# Designing a minibinder for a hemerythrin-like protein

The surface in question belongs to a hemerythrin-like domain-containing protein from Acidobacteriota. It runs across several helices and a loop near the C-terminus, mixing aromatic and charged side chains. All structures and binding outcomes here are computed predictions, with no experimental measurements behind them.

Target: MTHLSTIHEQLENDHRELDVLVDETMAAIEAGDAVETFAKLDFFWARLGIHIRAEHLRLFPVVREVAKKTPELENIPEILGVLREDHDYFMTELARAIKAMRLVFTFGNEAETFANVRGLLQGVVERLKVHNDIEESQIYTLTGPDFLEPAAAEALLSSVRAELDRYPNRFRDTAT

Starting binder, 72 residues: DLRAEARALLDEAKALASQIPPDDDDDDFDKYFYDYRLYDVKYEIKGANEANLAIMIKYAKSVIALLKRLLQ

This is the structural model for those sequences.
Amino acid sequence: MTHLSTIHEQLENDHRELDVLVDETMAAIEAGDAVETFAKLDFFWARLGIHIRAEHLRLFPVVREVAKKTPELENIPEILGVLREDHDYFMTELARAIKAMRLVFTFGNEAETFANVRGLLQGVVERLKVHNDIEESQIYTLTGPDFLEPAAAEALLSSVRAELDRYPNRFRDTAT
Amino acid sequence: DLRAEARALLDEAKALASQIPPDDDDDDFDKYFYDYRLYDVKYEIKGANEANLAIMIKYAKSVIALLKRLLQ
């Protein structure tokens, strides 16, 4: 079990785990393994969705309140809007990729299908890199002691962990 | 019959999704997220072959498990 004592550490670690999942999905695509590609892609999509849910329901409302109280952060609401648009893009493109993989089982293992799925996933990966950098550099840092009282930060961390734990995590130790 | 099983699981998933409380924020992500995943299954059941139905059943079971955890 990784000891992650801040919201910043918790969510950056989840980003790292998601990076591993997408790399494994790409490897399955390159191997031409339709069943493995579908399984990896579906799991990645679910974990990303849970990550996004934790942000939308727990993190972003708190960050929005911090921004209201802090004149230097007047641009944060606009950044949150862009991040939400990114989230819609990721979920939509992954839905298309999943649909394409399911159709392989109807019409066979076609190279065009794998090329399409690779292209969709590459687009997601490229945009996700920029997206995650913005979150890590400009959003997650707003949960630190300069902006949140210790009790508020601890409550937020607990609620974020609770959301992330709603779906199986392959990387978290199966501790007691 | 795999097609009947897939349809029953889709119906179960929709019933569970309807129990998720609406979000008063302008972001209805939870409902959109689960409806969106179920959307693909319902369109594909009608024409799916047996192999694809097996995958759809597995997918629907995964969505149901997620919804049950979210409703705890």

Substitutions always refer to the binder. Each variant is built on the running best and compared with it.

## The binder's first loop and neighboring helices

The first variant is D27Q/D40G/V41D/I55W, which alters two loop residues and one each in helices 3 and 4. The starting design cannot be placed reliably on the target, so the old residues have no known partners. In the prediction, these substitutions seem to diminish affinity. The variant's placement is uncertain too, leaving no contacts to explain the result.

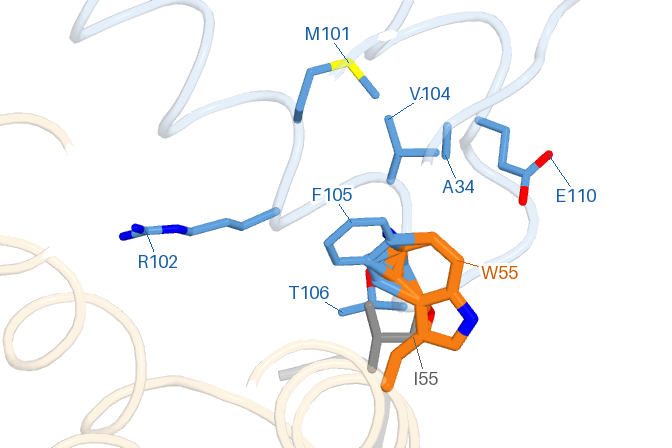
I55W, with the old binder laid onto the new pose, shows the old side chain in gray, the new one in orange and target residues including R102, F105 and T106 in blue. Only one of the repeated predictions is pictured each time, with dashes for its possible hydrogen bonds; a bond that most other predictions lack is treated as absent in the text.

D26N/F29Y/Y36E/L66D also begins from the starting design, with no established contacts. Given these substitutions, the binder is predicted to bind better, and it becomes the running best.

A credible pose emerges. In the loop, N26 hydrogen-bonds to target H56 and rests against R53 and L57. In helix 2, Y29 sits among target I52, H56, H87 and M91 and hydrogen-bonds to D88. E36 forms a salt bridge with target K99, as does D66 in helix 4 with target R170. Pairing acids with basic residues plausibly helps fix the orientation, but none of the four substitutions can claim the gain alone.

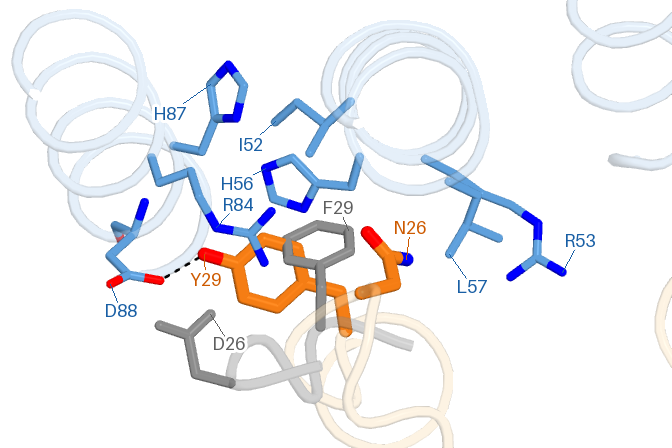
F29Y and D26N are shown with target I52, R53, H56, L57 and D88.

D23Y/I55Q replaces a loop aspartate paired with target R53 and a helix 4 isoleucine touching target F105. When it is modeled, the complex is strongly destabilized. No dependable pose remains, perhaps because the variant both removes a salt bridge and makes a hydrophobic contact polar.

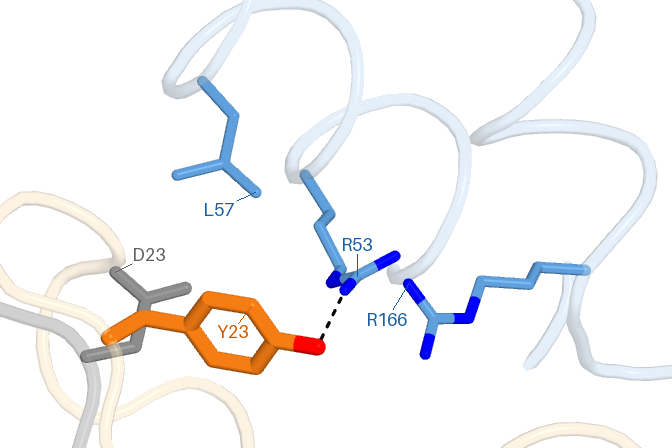
D23Y is shown with target R53, L57 and R166.

N26Q/Y29I changes the two residues beside target H56, including the tyrosine bonded to target D88. Predicted binding goes sharply down, and the placement becomes uncertain. Glutamine's extra methylene may misplace the amide, while isoleucine has neither tyrosine's ring nor its hydroxyl.

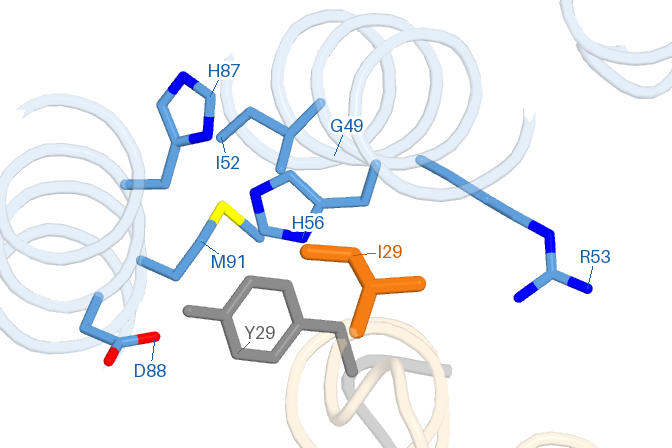
Y29I is shown with target I52, H56, D88 and M91.

In D24Y/F33Y, the loop residue D24 only grazes target R84, while F33 in helix 2 nestles among target W45, A46, M91 and Y167. The pair seems to diminish modeled affinity greatly, and the binder loses its defined position. A hydroxyl may be awkward in that largely nonpolar pocket, although D24Y could also be responsible.

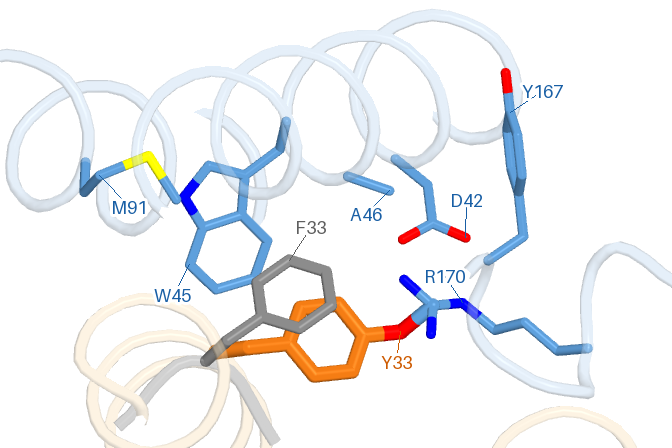
F33Y is shown with target W45, A46, M91 and Y167.

## Contacts around target M91, R102 and Y167

Y32I/F33D/Y39W/E44D changes the F33 pocket contact and three others. Y32 touches target M91, the loop residue Y39 touches target K99 and bonds through its backbone to R102, and E44 in helix 3 forms a salt bridge with that same arginine. With these substitutions, the binder is expected to bind much worse. No reliable pose is found. Burying an aspartate in place of F33 looks costly, though its effect cannot be separated from the rest.

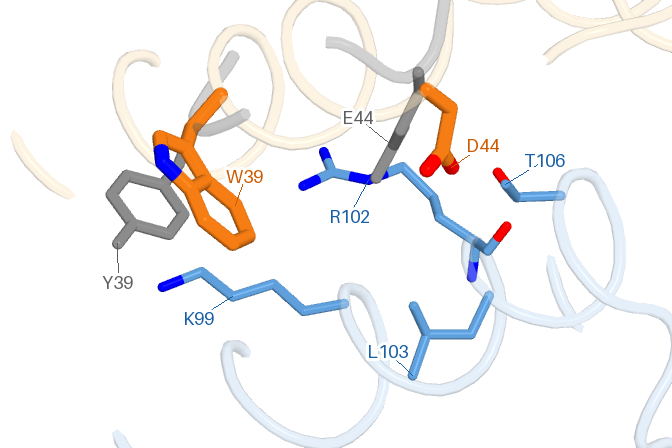
Y39W and E44D, with the variant laid onto the earlier design's pose, are shown with target K99, R102, L103 and T106.

D27Q/E44D alters two acids: D27 pairs with target R84 while lying near the like-charged D88, and E44 pairs with target R102. The modeled complex is severely destabilized and has no settled arrangement. Glutamine removes one charge and aspartate shortens the reach of the other, so both salt bridges may suffer.

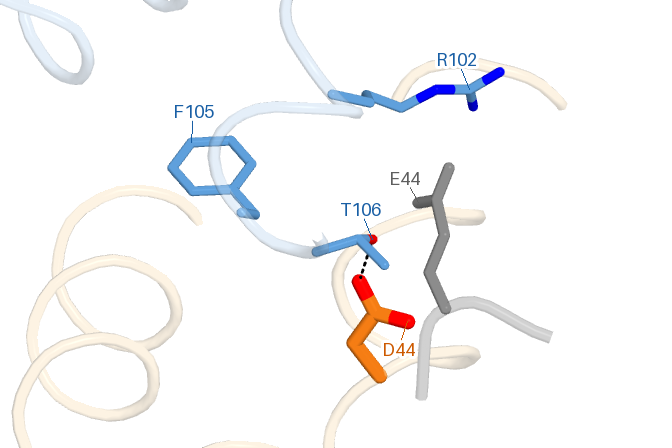
E44D is shown with target R102, F105 and T106.

Next comes Y34W/Y39R/D66I/L70F. Y34 and L70 brush target Y167, Y39 lies against target K99, and D66 pairs with target R170. The predicted direction for binding is downward.

I66 now touches target Y167, and F70 reaches target I50 and bonds to R166 through the backbone. However, W34 finds no lasting partner, the R170 salt bridge is gone, and R39 keeps its backbone bond but brings a positive charge close to target K99. The poorer charge matching probably outweighs the added packing.

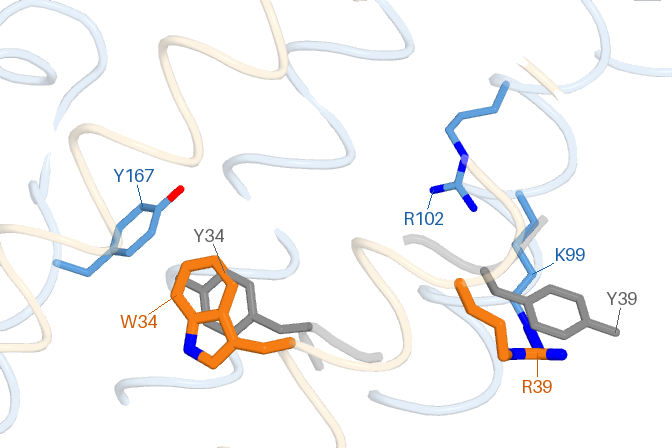
Y39R and Y34W are shown with target K99, R102 and Y167.

Y29K/R69M replaces the tyrosine between target I52 and M91, along with a helix 4 arginine touching target P168. It seems to diminish predicted affinity sharply, leaving no trustworthy pose. Lysine might have paired with target D88, but it is probably a poor substitute for a ring among hydrophobic neighbors. R69M may contribute as well.

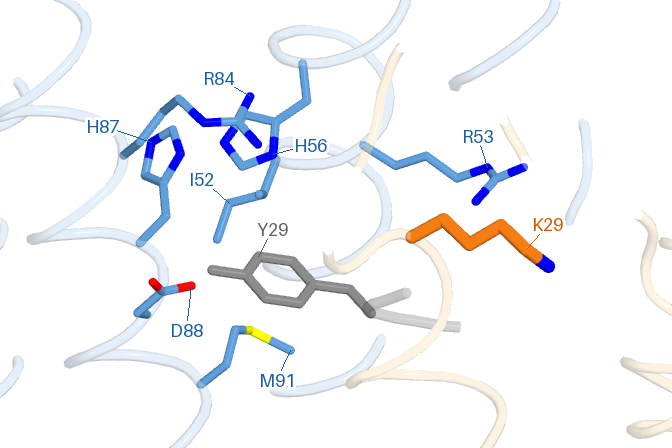
Y29K is shown with target I52, H56, D88 and M91.

## The binder's helix 3–4 loop and helix 2

A48M/A51S changes two alanines, one in the loop before helix 4 and one in that helix, neither with a persistent target contact. The binder is predicted to bind much better with this pair, which joins the running best.

M48 reaches target F105, and E44 gains a backbone hydrogen bond to target T106. Methionine's long, flexible side chain suits an aromatic surface that alanine is too short to reach. S51 still has no lasting partner, so M48 is the likelier cause, although it is not tested alone.

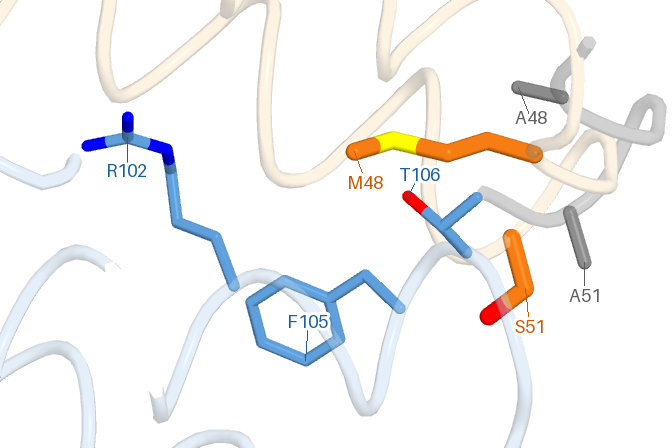
A48M and A51S are shown with target R102, F105 and T106.

Y32W/Y34F swaps two aromatics in helix 2. At this point Y32 touches target M91 and A95, and Y34 skims target Y167. When the pair is modeled, the complex is stabilized, so both are carried forward.

W32 lies against target W45 and M91, and F34 makes fuller contact with target Y167. The larger indole and the less polar phenyl ring may fit this hydrophobic stretch better. Nearby contacts shift too: N26 gains a hydrogen bond to target R84 as D25 loses one, and Y29 bonds to the backbone of target G49.

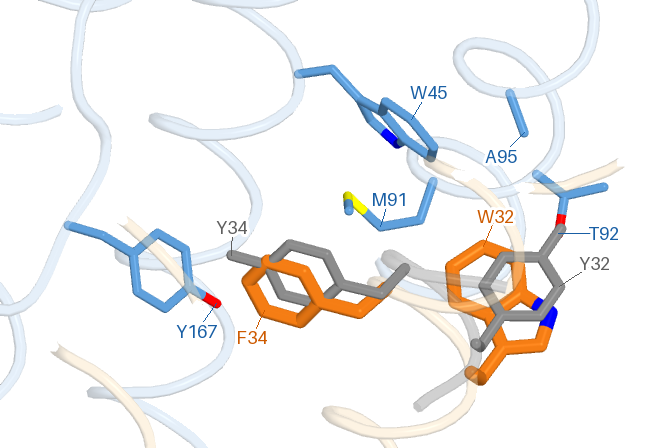
Y32W and Y34F are shown with target W45, M91, A95 and Y167.

## Helix 4 and the target's central helices

N52H/D66K alters both ends of helix 4. N52 touches target F105 and hydrogen-bonds to its backbone, while D66 now lies against target Y167 and P168 and bonds to the side chain and backbone of N169. Predicted binding falls steeply.

H52 preserves the F105 contacts, but K66 retains only Y167, and the distant Y29 loses its hold on target G49 and R53. Suspicion falls on the lysine, which, like the earlier isoleucine, cannot accept hydrogen bonds as aspartate does.

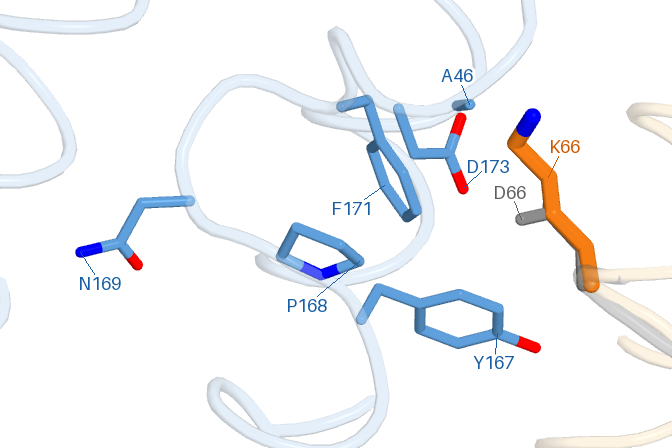
D66K is shown with target Y167, P168 and N169.

W32L/S62L replaces the tryptophan against target W45 and M91 and a helix 4 serine that touches target F171 and bonds to the N169 backbone. It seems to diminish computed affinity greatly. Neither leucine keeps a regular target contact, and the N26–R84 and Y29–G49 bonds to the target disappear. Leucine presumably lacks the breadth needed at 32, and it has no hydroxyl to offer at 62.

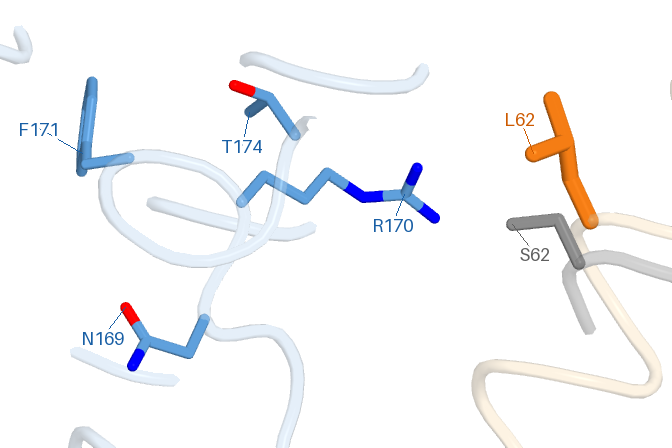
S62L is shown with target N169, R170 and F171.

W32I/R69I changes the same tryptophan and an arginine that now hydrogen-bonds to the backbones of target D165 and R166. Given these substitutions, the binder is expected to bind worse. I32 makes no lasting contact, I69 touches only target Y167, and the same N26 and Y29 bonds vanish. This recurring loss suggests that W32 helps seat helix 2, while an aliphatic side chain at 69 cannot replace arginine's hydrogen bonds.

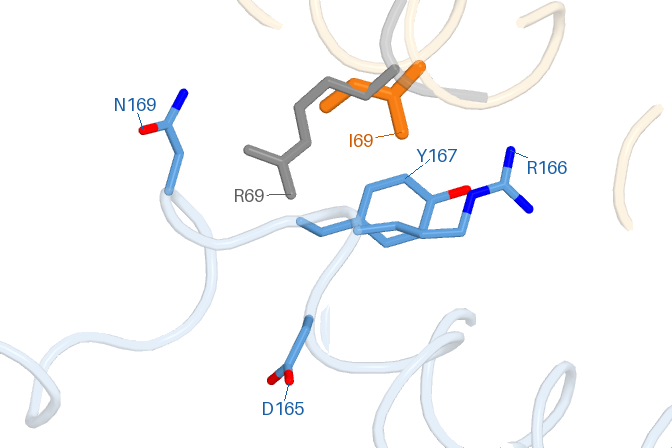
R69I is shown with target D165, R166 and Y167.

Y29L/F33Y/E36W/Y59L spans helices 2 and 4. Y29 bonds to target G49 and touches I52, R53 and M91, F33 fills its pocket, E36 pairs with target K99, and Y59 lies against target F38, D42 and F171. The modeled complex is greatly destabilized.

L29 touches only target I52 and H56, and Y33 only target A46 and G49. W36 reaches target W45, T92 and A95 but forfeits the salt bridge, while L59 hardly meets target F38 and D42. The combined loss of ring packing and polar contacts probably explains the drop.

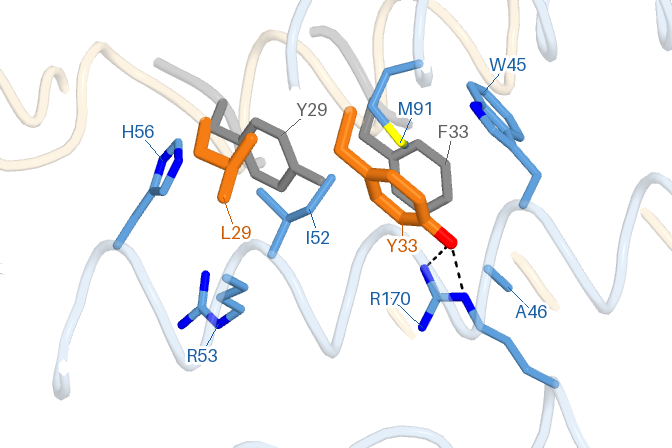
F33Y and Y29L are shown with target W45, A46, I52, H56 and M91.

## What the target wants from a binder

The best design overall carries D26N/F29Y/Y32W/Y34F/Y36E/A48M/A51S/L66D. It has a confidently modeled interface and is predicted to bind far better than the start.

Final binder: DLRAEARALLDEAKALASQIPPDDDNDDYDKWFFDERLYDVKYEIKGMNESNLAIMIKYAKSVIADLKRLLQ

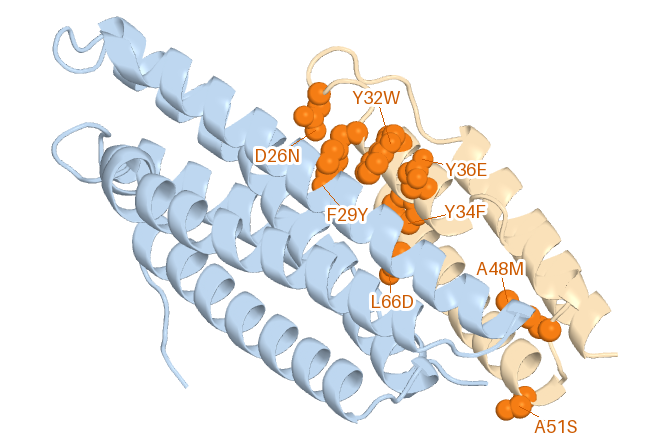
The final complex has the target in pale blue, the binder in pale orange and the side chains that differ from the start as orange spheres.

Since every variant combines substitutions, preferences at single positions are inferences. The predictions favor an aromatic face on helix 2, with Y29, W32, F33 and F34 covering target I52, W45, M91 and Y167. They also favor hydrophobic side chains at binder 48, 55 and 56, along with Y59, over target F38 and F105.

Around these, the models prefer acids facing the target's basic residues: binder D27 with R84, D30 with R53, E36 with K99 and E44 with R102. Binder N26 supplies hydrogen bonds to target H56 and R84, while S62, D66 and R69 bond to the target's C-terminal stretch from D165 to N169.

The predictions argue against aliphatic residues at binder 29 or 32, added polarity at 33, a shorter acid at 44, positive charge at 29, 39 or 66, and trading the hydrogen-bonding side chains of helix 4 for hydrophobic ones.